Substitutions in an antibody Fv directed at the PanD regulatory factor

The site considered here on the Escherichia coli PanD regulatory factor consists mostly of strands and loops, with charged, polar and hydrophobic groups close together. A binder must cover the nonpolar surface while replacing the hydrogen bonds that nearby polar groups would otherwise make with water.

Target sequence: MKLTIIRLEKFSDQDRIDLQKIWPEYSPSSLQVDDNHRIYAARFNERLLAAVRVTLSGTEGALDSLRVREVTRRRGVGQYLLEEVLRNNPGVSCWWMADAGVEDRGVMTAFMQALGFTAQQGGWEKC

Starting Fv: VH: QVQLVQSGAEVKKPGSSVKVSCKASGGNITNYVIHWVRQAPGQGLEWMGGITPATGTADYNQRFKGRVTITADESTSTAYMELSSLRSEDTAVYYCARTNIMNPYLLAMDYWGQGTLVTVSS VL: DIVMTQTPLSLSVTPGQPASISCRSSQSGPKGQLTRRLHWYLQKPGQSPQLLIYFASKRFSGVPDRFSGSGSGTDFTLKISRVEAEDVGVYYCMQGLQLPYTFGQGTKLEIK

HC and LC denote the binder's heavy and light chains, each numbered sequentially. All structures are computed, and the effect of each substitution is inferred from those models rather than measured. Each candidate derives from the template, the best design so far, which is initially the starting Fv.

The first candidate combines HC G50S/A54M in CDR-H2 with LC R36T in CDR-L1. The original contacts are unknown because the starting Fv cannot be placed reliably on the target. In this variant, predicted recognition is poorer than in the template. Its placement is also uncertain, leaving the loss unexplained.

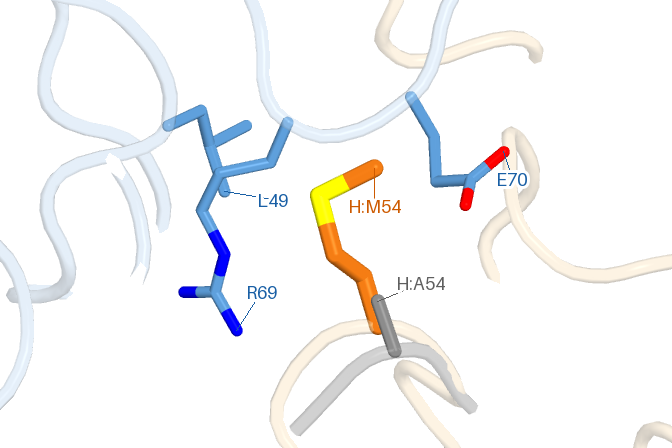
HC A54M near target Leu49, Arg69 and Glu70, with the old binder overlaid on the new pose (old side chain gray, new orange, target blue). Dashes in these pictures mark polar contacts in a single prediction; the text counts only contacts that most of the models share.

HC G50E with LC R36L/R37N adds an acid to CDR-H2 and removes two positive charges from CDR-L1. The computed binding outcome, relative to the template, is a loss. No dependable pose links it to the change in charge.

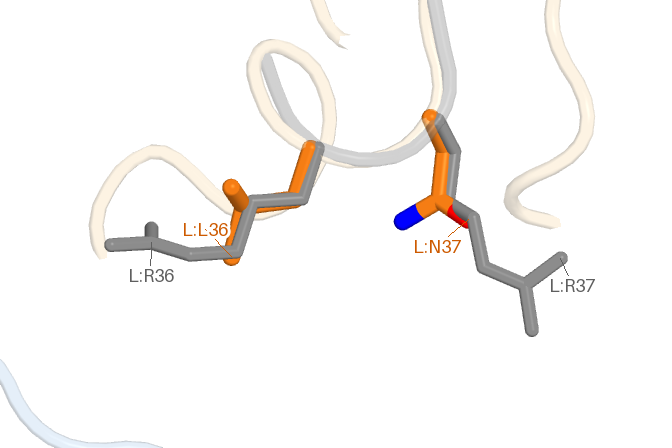
LC R36L/R37N, with the old binder overlaid on the new pose and no target residue close enough to draw.

HC I101M/P104L replaces a branched side chain and a rigid proline in CDR-H3. The pair lowers predicted affinity. Added flexibility could be responsible, but the contacts remain undefined.

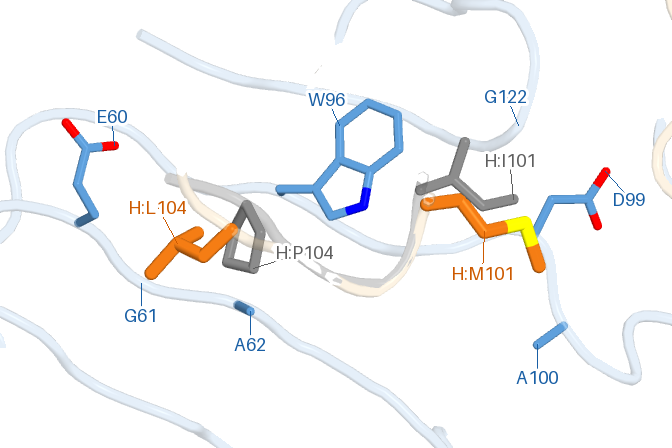
HC I101M/P104L with target residues including Glu60, Ala62, Trp96 and Asp99.

LC G96S adds a small hydroxyl side chain to CDR-L3. Modelled recognition is about equal to that of the template. The pose stays unresolved, and the substitution is not kept.

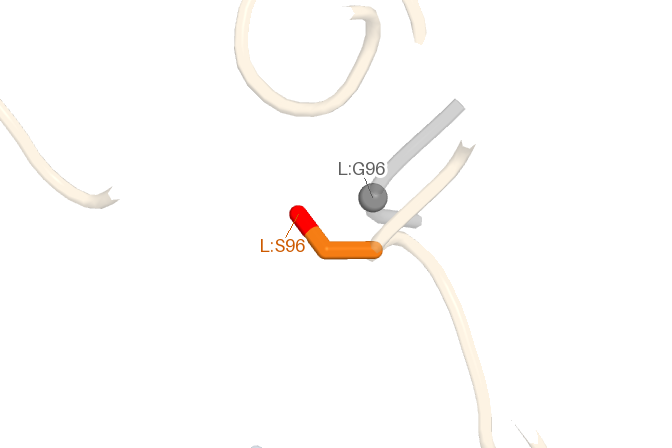
LC G96S, with no target residue within drawing distance.

LC Q33L exchanges an amide for a hydrocarbon in CDR-L1. Against the template, the predicted outcome is a loss. The model is too uncertain to supply a reason.

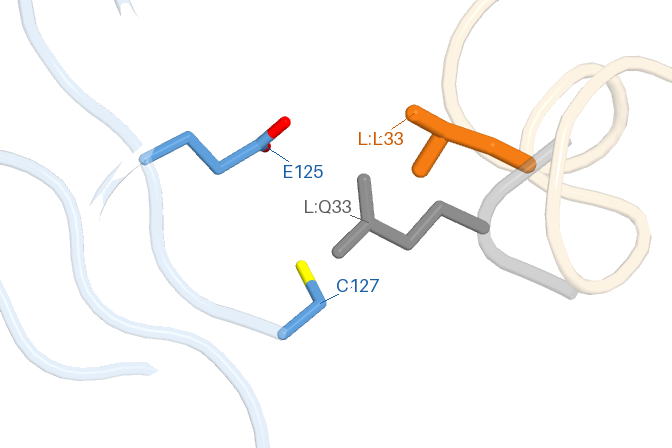
LC Q33L with target Glu125 and Cys127.

HC T55S with LC R37K makes conservative changes in CDR-H2 and CDR-L1, at residues with no assignable contacts. Together they raise predicted affinity greatly, and this candidate becomes the template. In a now well-defined pose, HC Ser55 hydrogen-bonds to target Asp99 and rests against target Gly101, while LC Lys37 forms a salt bridge with target Glu125. Removing the threonine methyl may let the hydroxyl approach the target loop more easily, although neither substitution is tested alone.

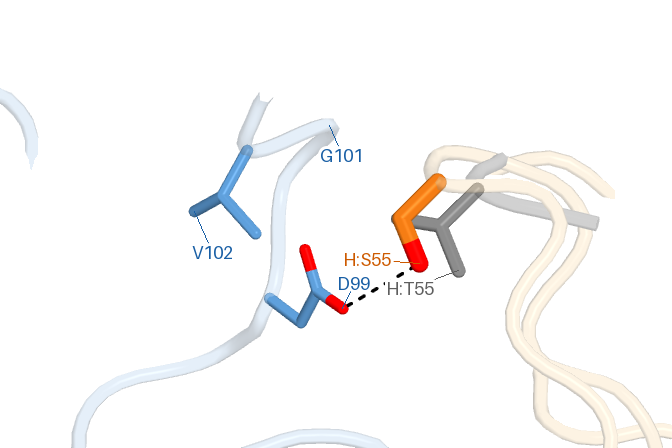
HC T55S with target Asp99, Gly101 and Val102.

HC S55T/T57S/Y105F alters the serine bonded to target Asp99, a CDR-H2 threonine lying against target Arg105, and a CDR-H3 tyrosine touching target Ser57 and Glu60. Predicted recognition is far poorer than in the template. HC Thr55 touches target Asp99 without the hydrogen bond, HC Ser57 has no stable contact, and HC Phe105 keeps the tyrosine's neighbours and adds target Thr55. Among other shifts, HC Thr52 loses its packing against target Asp99 and Gly122. A disturbed CDR-H2 fit is a plausible cause and agrees with a preference for serine at HC 55, but the three effects cannot be separated.

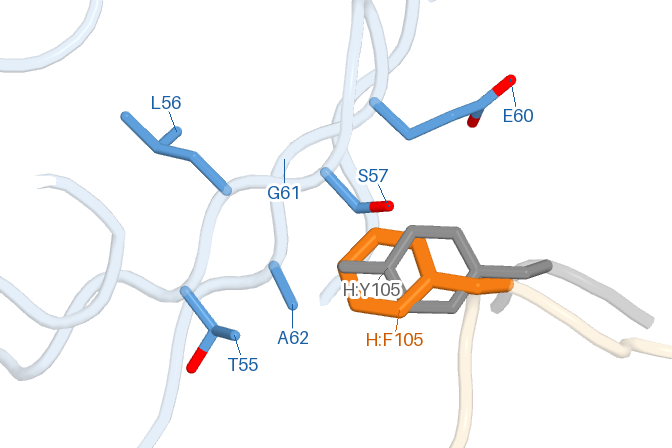
HC Y105F with target residues including Thr55, Ser57 and Glu60.

LC K58R/G96S changes a CDR-L2 lysine with no persistent contact and a glycine that grazes target Gln120. The computed outcome is essentially a tie, so the template stands. LC Arg58 gains a salt bridge to target Glu60, and LC Ser96 remains marginal. HC Tyr105 gains a hydrogen bond to the target Ser57 backbone, while HC Thr52 loses packing with target Gly122. The cost of desolvating the new ion pair may cancel its benefit.

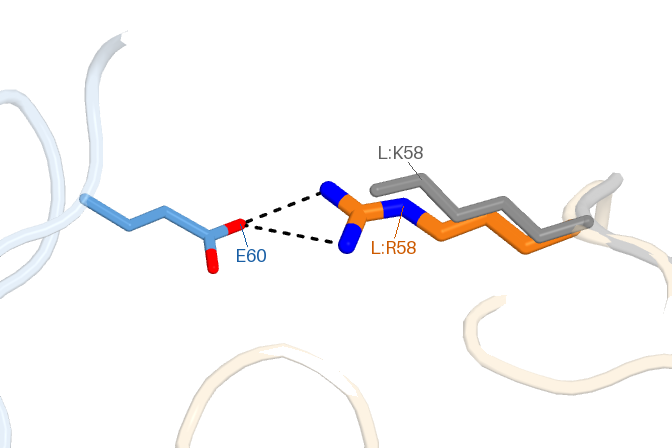
LC K58R with target Glu60.

The next candidate is HC T52W with LC Y101Q. HC Thr52 sits against target Asp99 and Gly122 and hydrogen-bonds to the latter's backbone, while LC Tyr101, in CDR-L3, lies against target Gln121. The pair sharply lowers predicted affinity, and no reliable pose remains. Tryptophan may be too large for the space between the two target loops, and losing the tyrosine ring may also contribute.

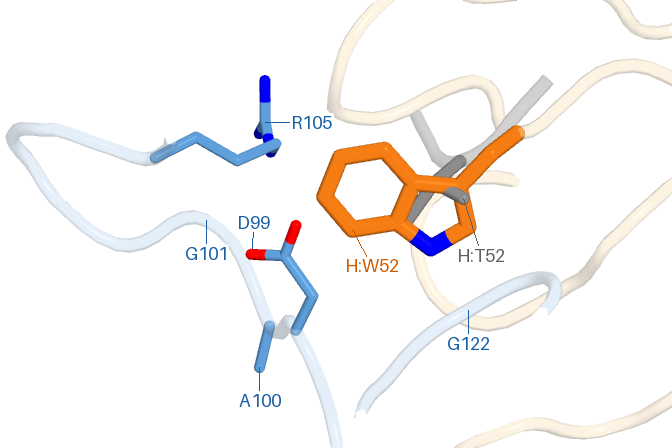
HC T52W with target residues including Asp99, Arg105 and Gly122.

HC T99K lengthens a CDR-H3 residue that has no regular partner on the target. Modelled recognition roughly matches that of the template, which is retained. The lysine hydrogen-bonds to the backbone of target Gln121, but LC Tyr101 loses its packing against that residue, suggesting an even exchange.

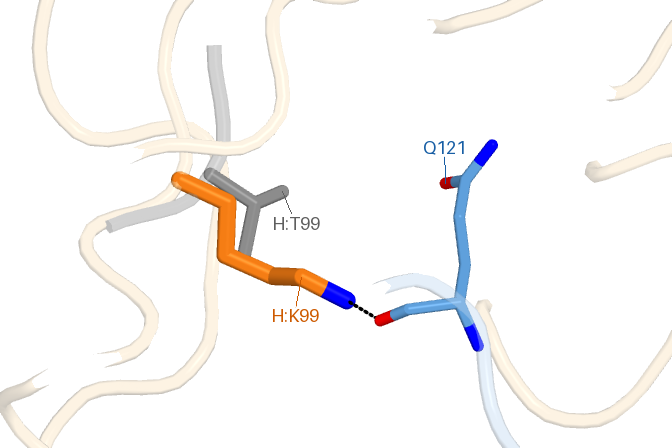
HC T99K with target Gln121.

HC T30R with LC G29D/G96S changes CDR-H1 and CDR-L1 residues that lack stable contacts, plus the glycine that brushes target Gln120. The predicted outcome is a gain, and all three substitutions enter the template. HC Arg30 hydrogen-bonds to the backbone of target Ala100, whereas neither LC residue adds a contact. The long reach of arginine is the likeliest explanation, given that LC G96S appeared neutral earlier, but an indirect effect of the LC substitutions remains possible.

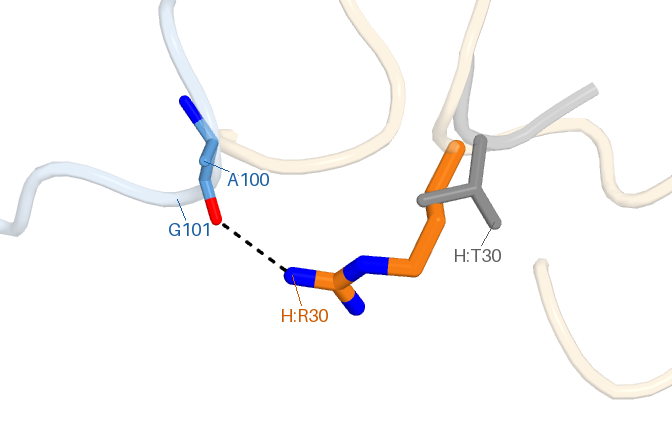
HC T30R with target Ala100 and Gly101.

HC A54S with LC K37R/F60D alters an alanine touching target Ala100, the lysine paired with target Glu125, and a CDR-L2 phenylalanine without lasting contact. The combination lowers expected affinity. HC Ser54 bonds to the target Asp99 backbone, LC Arg37 keeps the salt bridge, and LC Asp60 finds no partner. Although some packing appears elsewhere, HC Arg30 loses its hydrogen bond, and HC Ile101 and Pro104 no longer press against target Trp96. Those losses may outweigh the new contacts.

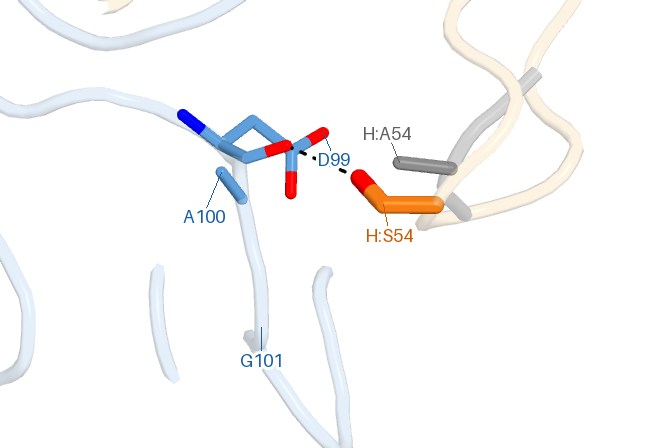
HC A54S with target Asp99, Ala100 and Gly101.

HC P53V replaces a CDR-H2 proline that makes no consistent target contact. Predicted recognition improves over the template, and the substitution is kept. Valine makes no such contact either, so contacts do not explain the gain. Releasing the proline's backbone constraint may help the neighbouring residues settle.

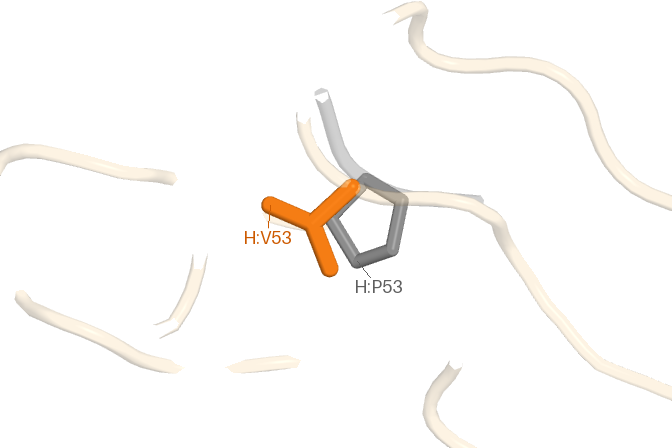
HC P53V, with no target residue near enough to show.

HC T52Q with LC Y101H changes the threonine between target Asp99 and Gly122, and the tyrosine that now both touches and hydrogen-bonds to target Gln121. The computed outcome is a large loss. HC Gln52 bonds to target Arg105 and the Asp99 backbone in place of the Gly122 backbone, and LC His101 keeps the hydrogen bond without the packing. HC Ser55 loses its contacts, and HC Gly50 loses a backbone bond to target Gln121. The longer glutamine may displace CDR-H2, though histidine could share responsibility.

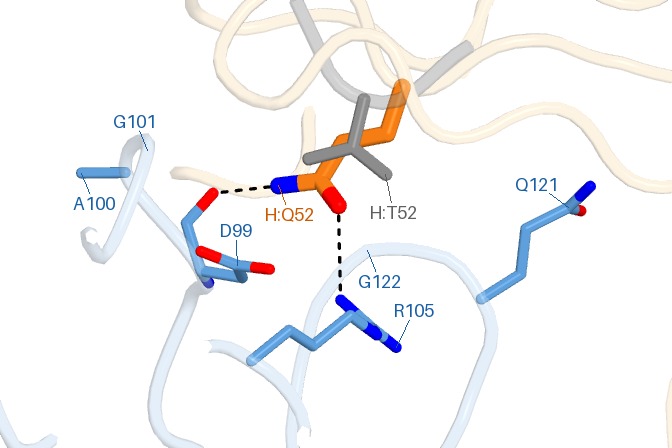
HC T52Q with target residues including Asp99, Arg105, Gln121 and Gly122.

The best design of the series carries HC T30R/P53V/T55S and LC G29D/R37K/G96S. It has a confidently modelled interface and is predicted to bind far better than the starting Fv.

Final sequence: VH: QVQLVQSGAEVKKPGSSVKVSCKASGGNIRNYVIHWVRQAPGQGLEWMGGITVASGTADYNQRFKGRVTITADESTSTAYMELSSLRSEDTAVYYCARTNIMNPYLLAMDYWGQGTLVTVSS VL: DIVMTQTPLSLSVTPGQPASISCRSSQSDPKGQLTRKLHWYLQKPGQSPQLLIYFASKRFSGVPDRFSGSGSGTDFTLKISRVEAEDVGVYYCMQSLQLPYTFGQGTKLEIK

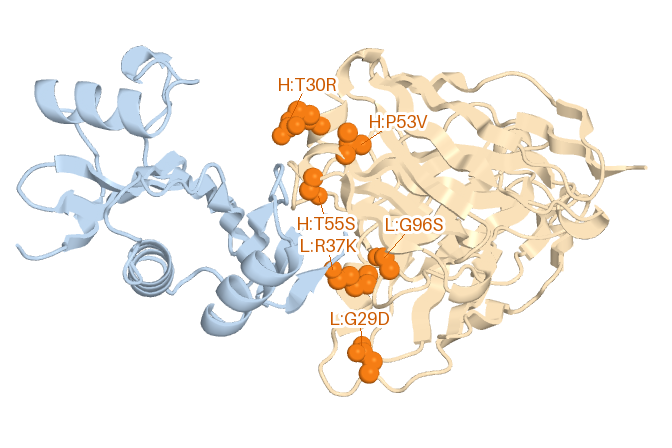
The final complex, with the target pale blue, the binder pale orange and side chains that differ from the start as orange spheres.

The predictions favor small CDR-H2 side chains against the target loops around Asp99 and Gln121: HC Gly50 for a backbone hydrogen bond, Thr52 and Ser55 for compact polar contacts, and Ala54 for close packing, with valine preferred to proline at HC 53. Hydrophobic HC Ile101, Pro104 and Leu107 cover target Trp96, and aromatic LC Tyr101 engages target Gln121. Complementary charges complete the modelled interface, with LC Arg36 and Lys37 facing the acidic patch of target Glu60 and Glu125, and HC Asp59 pairing with target Arg105. HC Arg30 supplies a long hydrogen-bond donor to the target Ala100 backbone.

The predictions disfavor candidates that enlarge HC 52 while replacing LC Tyr101, break the bond from HC Ser55 to target Asp99, or uncover target Trp96, although this evidence comes from combined substitutions. An added salt bridge or hydrogen bond brings no predicted gain in the candidates where existing packing is lost alongside it.